# Designing a nanobody against a putative gamma-glutamylcyclotransferase

The target is a putative gamma-glutamylcyclotransferase from Methylohalomonas lacus.

Target sequence: MSRYGVFVYGTLLDADLRCEVCGRSVPAAPARLPDYRRYRLRNLPYPGIVAEPGAEVVGQLLDVDARTLAALDRYEDSCYERRLLEVDSEAGRQRAYVYVIPQARRHLIDPRDWDLDRWRRWARRRG

Starting nanobody, numbered sequentially along the chain: QVQLQESGGGLVQPGGSLRLSCAASGTIFRISPMGWYRQAPGKERELVASILPLDITYYAESVEGRFTISRDNVKNTLYLQMNSLKPEDTAMYYCRDGKSDSWGQGTQVTVSS

Modelled complex:
């Protein structure tokens, strides 16, 4: 049975939303992605990351099966491209899937930082 | 193929209300991040409101407290309830499905001063 790492850095840091999207609870651990930076996106409420040497994105590494990876793909906006990148965690360096803003879509970047706590305060409820 | 069709636009006096609908087909509607956008003449298209799973919603500052986004997962329909309408809300309103990057044809909202 195949297991995959997925690095998340935006709305899926919220455990309740992640569980709803995945259809199940998934193991998660703190992780960092080197040489990328997180920004807000123009006209979208969720962030994106782009390559930026010397920068770093703090997030979480998920451990998922193929069914869960497919569920994540169904959730993620078409503006992202899924890539296999190296991330650092307490367990060491490993490869993980990451949803990034590709070079061709860098015009979507709003150069302001995106913040989960601000998002949670601003986001309106669960119904 | 995802198909989106907006309806419910029209002419209304300032302070009035309208409810926009967006009928969707061909999408996994419950999971897909969706939104309403608007474009006034000579301006860029802008986000008005978004909805994520668990009915987590976001609103542009200019419409906060006046507009409400919602969806009916049985009917696969996205709604925008617009209250306390102002002339600056005049625009073509579009529905978007974020997963497919699909857009409807739009519905015109005109708020006459």

All structures here, and all verdicts on whether a change strengthens, weakens or maintains binding, come from computation rather than measurement.

## 1. L52I and G98V

With L52I in CDR2 and G98V in CDR3, predicted affinity is far lower than for the starting design, our initial baseline. Residue 52 trades the target's Y46 for L17. V98 meets target D77 but loses glycine's backbone hydrogen bonds to S78. Both new side chains branch near the backbone and may crowd their loops, though neither can be blamed separately.

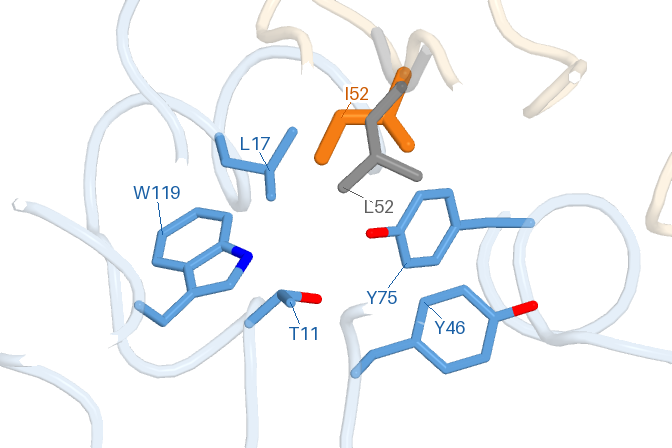
L52I, with the old side chain in gray, the new one in orange, and target residues including L17 and Y46 in blue. Dashes in these pictures mark polar contacts in a single prediction; a bond that most other predictions lack is treated as absent in the text.

## 2. P53E

P53E in CDR2 is predicted to impair binding severely. The proline rests against the target's L17, V21 and Y75, a largely hydrophobic patch. Glutamate gives that up and puts a negative charge beside target E20, which probably repels it.

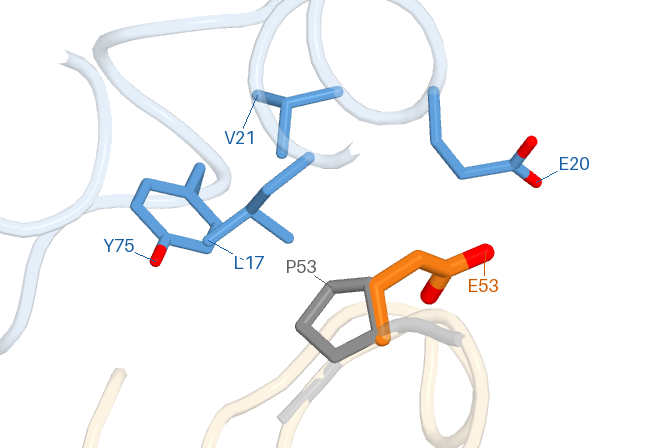
P53E with target L17, E20, V21 and Y75.

## 3. I28L and L52G

Pairing I28L in CDR1 with L52G ranks far lower. L28 only grazes the target's R74, which isoleucine lay against, and G52 has no side chain to reach Y46. Binder residues I31, P33 and L47 lose contacts too, suggesting a wider loosening.

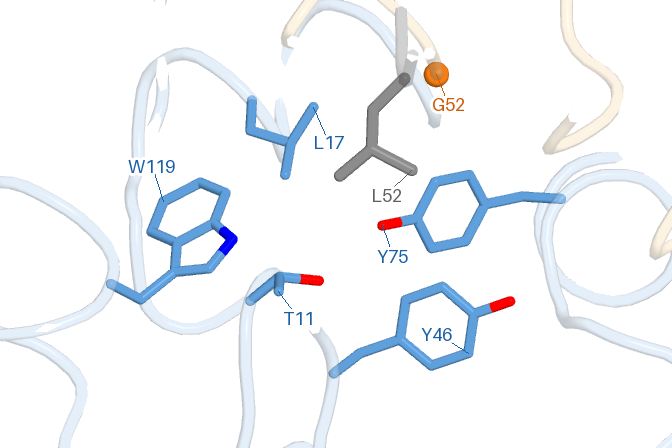
L52G with target T11, L17, Y46, Y75 and W119.

## 4. D55E and R96S

D55E in CDR2 plus R96S in CDR3 is expected to hurt. E55 gains a backbone hydrogen bond to the target's R126, but serine is short and neutral, and cannot replace arginine's salt bridge to target D77.

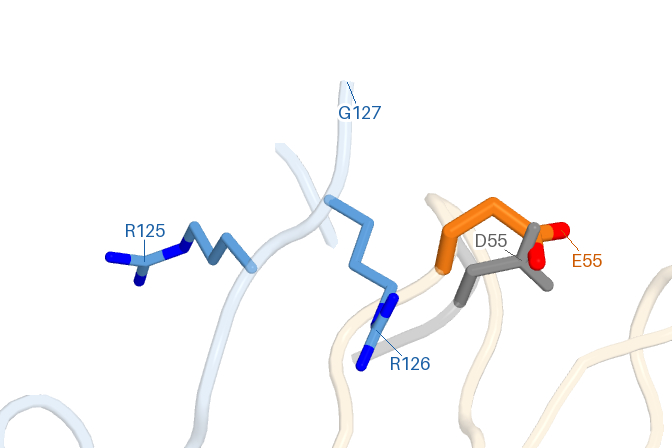
D55E near target R125, R126 and G127.

## 5. D55E

D55E alone leaves predicted affinity about the same, so the baseline stays. Either acid merely brushes the target's R124 to R126. This points to R96S as the likely cost in step 4.

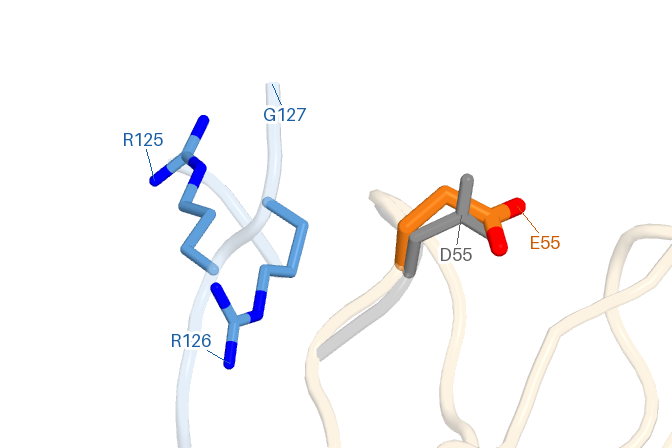
D55E on its own, beside target R125, R126 and G127.

## 6. Y59N and D101W

Y59N in CDR2 with D101W in CDR3 is predicted to improve binding, and both carry forward into a new baseline. Residue 59 stays at the fringe of the target's W122. D101 hardly reached S78, whereas tryptophan lays its broad ring against target C79 and L108. That added nonpolar contact is a plausible explanation, although neither change is tested alone.

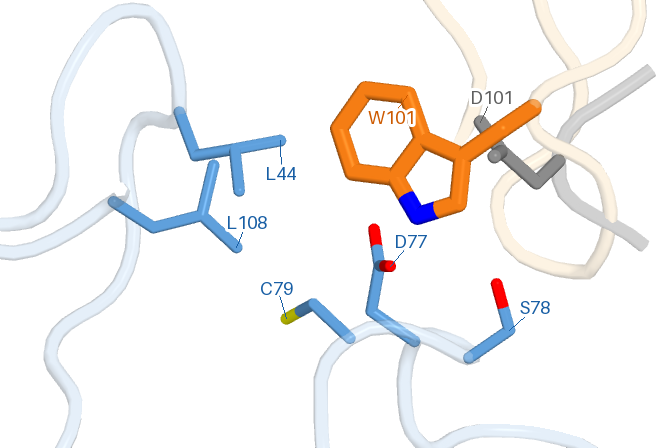
D101W with target L44, D77, S78, C79 and L108.

## 7. P53D

Predicted affinity is much lower with P53D. The variant cannot be placed reliably on the target, so its contacts are unknown. As in step 2, an acid probably suits neither the hydrophobic patch nor nearby target E20.

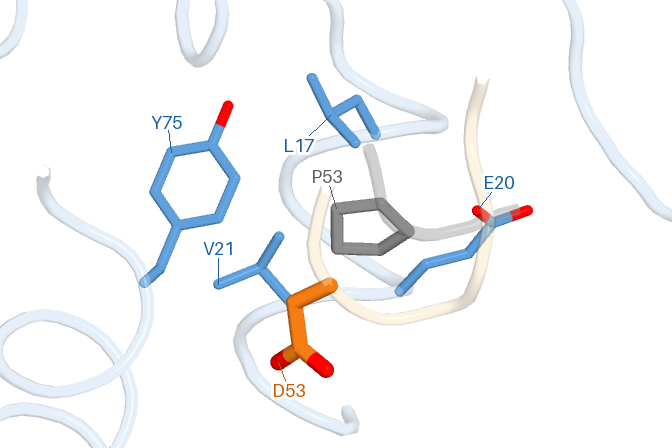
P53D with target L17, E20, V21 and Y75.

## 8. I56V

I56V in CDR2 ranks lower. Valine, a carbon smaller, keeps the target's W119 and A123 but no longer reaches L17, and binder W101 slips off target L108. Reduced hydrophobic contact may account for the drop in this baseline.

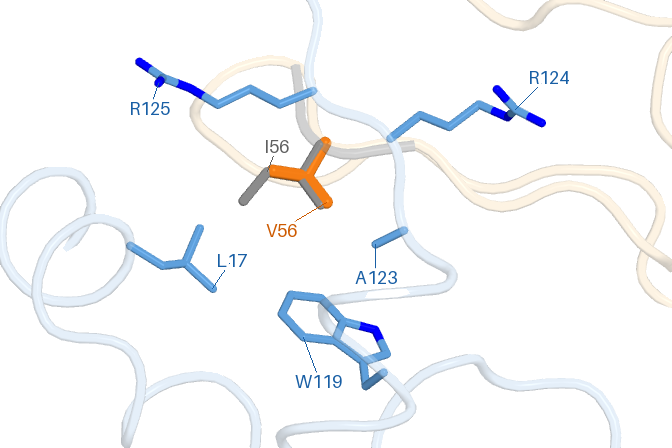
I56V with target L17, W119 and A123.

## 9. S50D and Y58S

The CDR2 changes S50D and Y58S are expected to hurt badly. No trustworthy binding arrangement emerges. In the baseline both residues touch the target's P45, and Y58 also meets W122. Adding a charge there while removing an aromatic ring plausibly spoils a nonpolar surface.

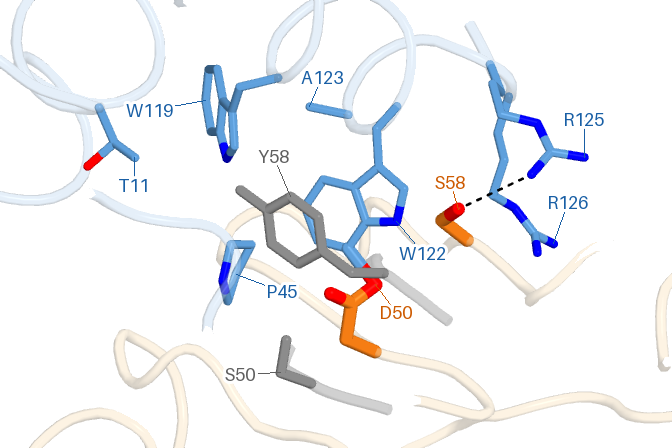
S50D and Y58S near target P45, W119 and W122.

## 10. R96K

R96K gives a lower predicted affinity. Lysine keeps the salt bridge to the target's D77, while contacts shift around binder L47, K99 and W101. These gains and losses offer no clear explanation, but positive charge alone appears insufficient. Arginine's longer reach and flat tip may matter.

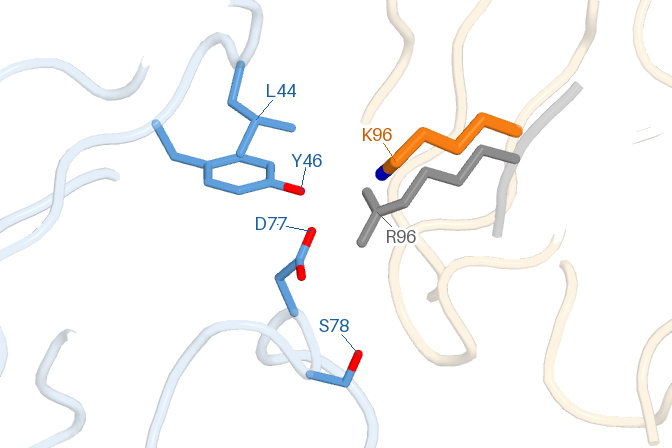
R96K with target L44, Y46, D77 and S78.

## 11. P53L and S100Y

Combining P53L with S100Y in CDR3 ranks far below the baseline. Leucine keeps the target's V21 and touches E20, but leaves L17 and Y75. Y100, like the serine, only skims S78. The contacts implicate position 53, where being hydrophobic may not substitute for proline's compact ring.

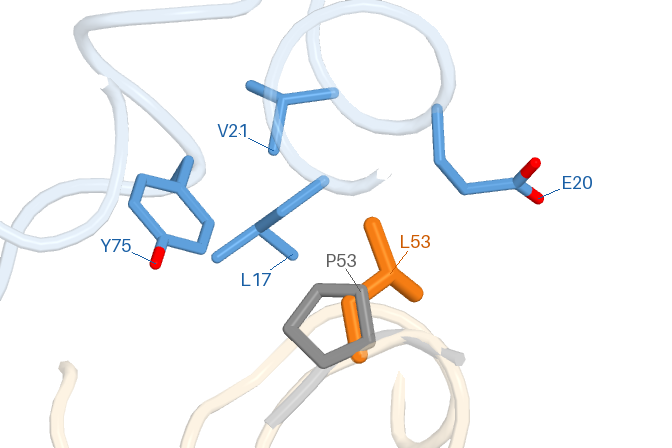
P53L with target L17, E20, V21 and Y75.

## 12. L52V and I56Y

L52V with I56Y ranks about level, and neither is kept. V52 retains only a glancing contact with the target's Y46. Y56 leaves L17 but keeps W119 and A123, meets R124 and hydrogen-bonds to D14. A gain may be offsetting a loss, and close contact between residue 52 and Y46 seems dispensable in this pairing.

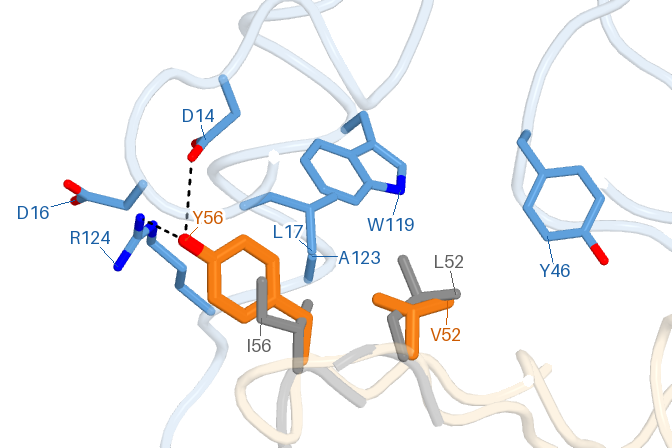
L52V and I56Y with target D14, L17, Y46, W119 and A123.

## 13. P33M and R96H

P33M in CDR1 together with R96H is predicted to impair binding greatly. Methionine keeps the target's Y46 and Y75 and extends to E76 and D77. Histidine, shorter than arginine and mostly neutral, loses the D77 salt bridge and finds no lasting partner. That fits the earlier results at 96, though M33 may contribute.

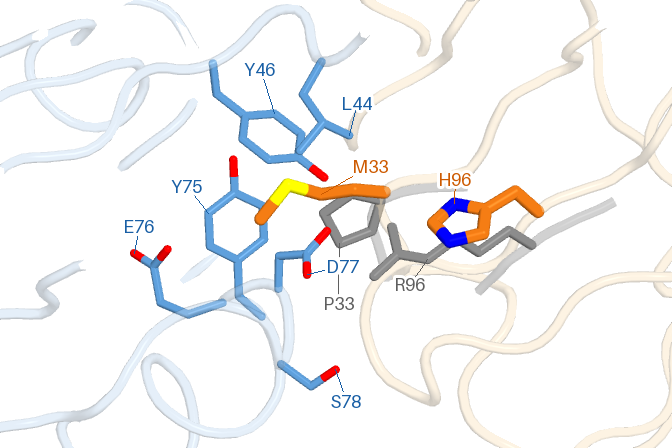
P33M and R96H with target Y46, Y75, E76 and D77.

## 14. P53L and L54V

For P53L and L54V, both in CDR2, predicted affinity is sharply lower. L53 holds only the target's Y75, and the shorter V54 withdraws from D16 and E20. Binder R30 also loses its salt bridge to E20, so the grip on this target helix appears to weaken broadly.

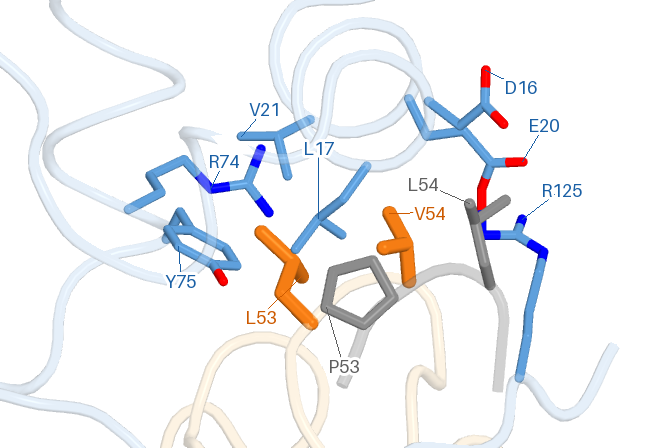
P53L and L54V with target D16, L17, E20, V21 and Y75.

## 15. I31H and G98S

I31H in CDR1 and G98S in CDR3 are together expected to help, and both join the baseline. I31 makes only faint contacts by now, whereas histidine hydrogen-bonds to the target's E20, a natural partner for a donor. S98 adds contact with D77 while preserving the backbone bonds to S78, unlike valine in step 1. Either change could supply the gain, which comes despite binder I28 leaving R74 and W101 leaving L108.

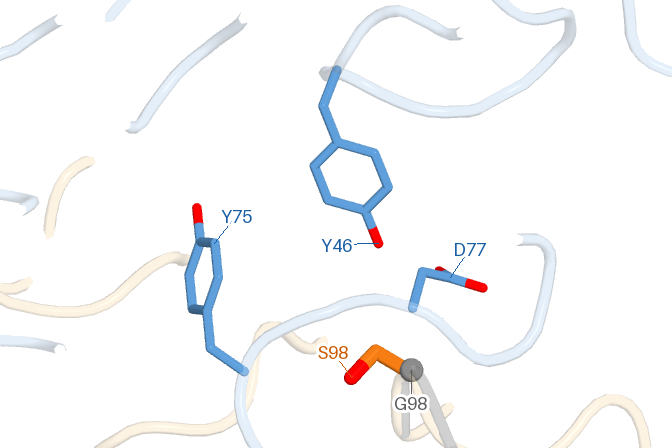
G98S with target Y46, Y75 and D77.

## 16. I56E

I56E ranks much lower. The prediction settles on no dependable complex. Isoleucine lies against the target's L17, W119 and R125, and a carboxylate is probably costly to bury there, even near an arginine.

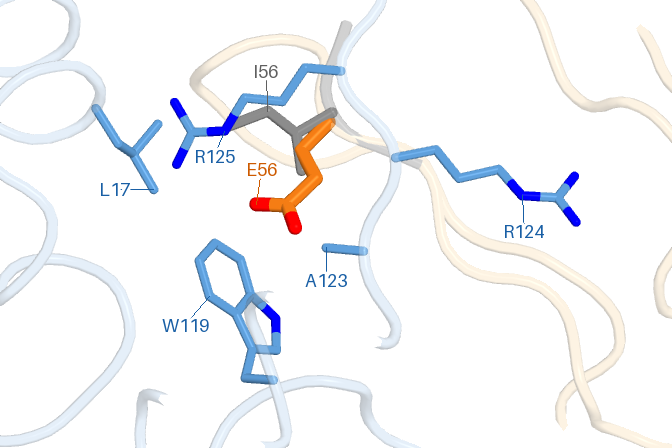
I56E laid onto the baseline's pose, near target L17, W119 and R125.

## 17. P53S and I56V

Making both P53S and I56V is expected to hurt substantially. S53 keeps only the target's Y75 and V56 only W119, so both let go of L17. Binder H31 loses its bond to E20, and P33 leaves Y46 and Y75. Serine lacks proline's rigidity and nonpolar surface, which may worsen the cost seen for I56V alone.

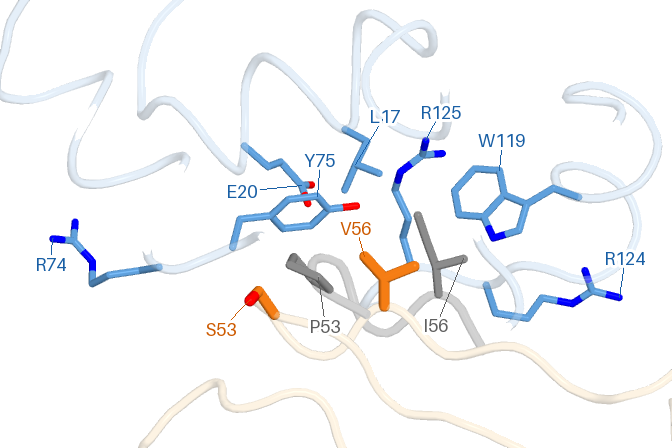
P53S and I56V with target L17, E20, Y75 and W119.

## 18. Y58F

Predicted affinity is higher with Y58F in CDR2, which becomes the baseline. Phenylalanine keeps the target's P45 and W122 and adds W119 and A123, although binder I56 leaves W119 and L52 leaves T11. Removing the hydroxyl probably lets the ring settle better among these nonpolar neighbors.

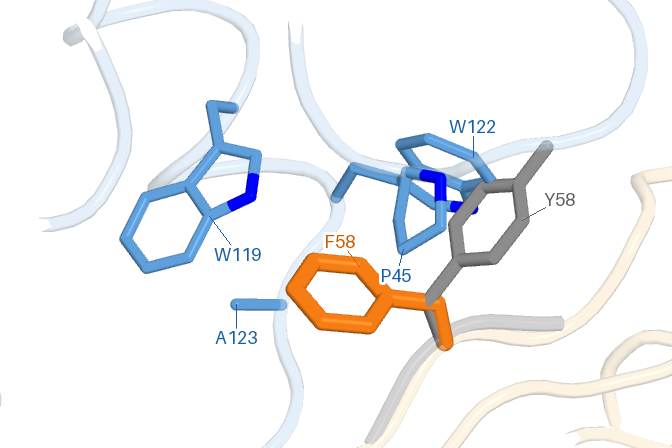
Y58F with target P45, W119, W122 and A123.

## 19. I56V and N59H

I56V with N59H leaves predicted binding essentially unchanged, and the baseline stands. V56 keeps the target's R125 but loses L17. H59 retains asparagine's hydrogen bond to W122, which uses the binder's backbone. The contacts do not explain why valine is tolerated here, unlike in step 8, though F58 or H59 might compensate.

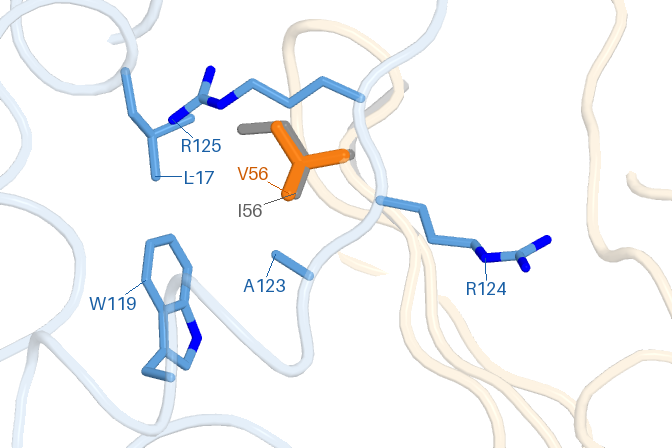
I56V with target L17, W119, A123, R124 and R125.

## What this target wants

The best design comes from step 18 and carries I31H, Y58F, Y59N, G98S and D101W. It ranks far higher than the start, with a confidently predicted interface.

Final nanobody: QVQLQESGGGLVQPGGSLRLSCAASGTIFRHSPMGWYRQAPGKERELVASILPLDITFNAESVEGRFTISRDNVKNTLYLQMNSLKPEDTAMYYCRDSKSWSWGQGTQVTVSS

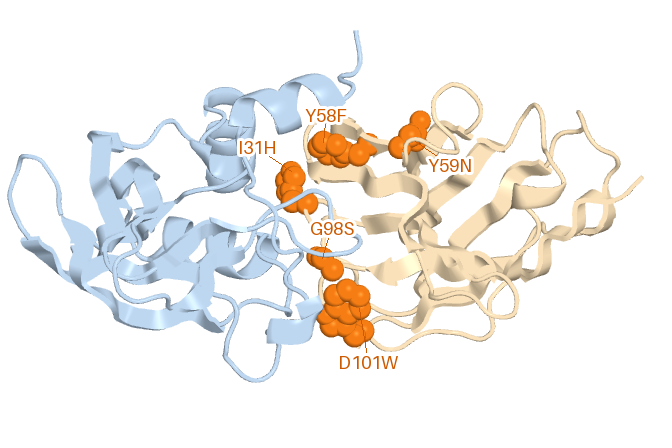
The final complex, with the target in pale blue, the binder in pale orange and the changed side chains as orange spheres.

The predictions favor a largely hydrophobic CDR2. Proline at 53 fits against the target's L17 and Y75, and every variant replacing it ranks far lower. Phenylalanine at 58 suits target P45, W119, W122 and A123. Position 56 favors an uncharged side chain, with isoleucine the safest choice, and the leucines at 52 and 54 are worth keeping.

In CDR3, the predictions favor arginine at 96 for the target's D77 and a small residue at 98 that preserves backbone bonds to S78. Tryptophan at 101, finally resting against target L44, and histidine at 31 in CDR1, bonding to E20, also look useful, though H31, S98 and W101 each arrive as half of a pair. Binder Y37, L47, T57 and E64 support the interface through target N43 and R124, but are never varied.

The predictions argue against acids at 53 or 56, against swapping R96 even for lysine, and against combining a charge at 50 with loss of the ring at 58.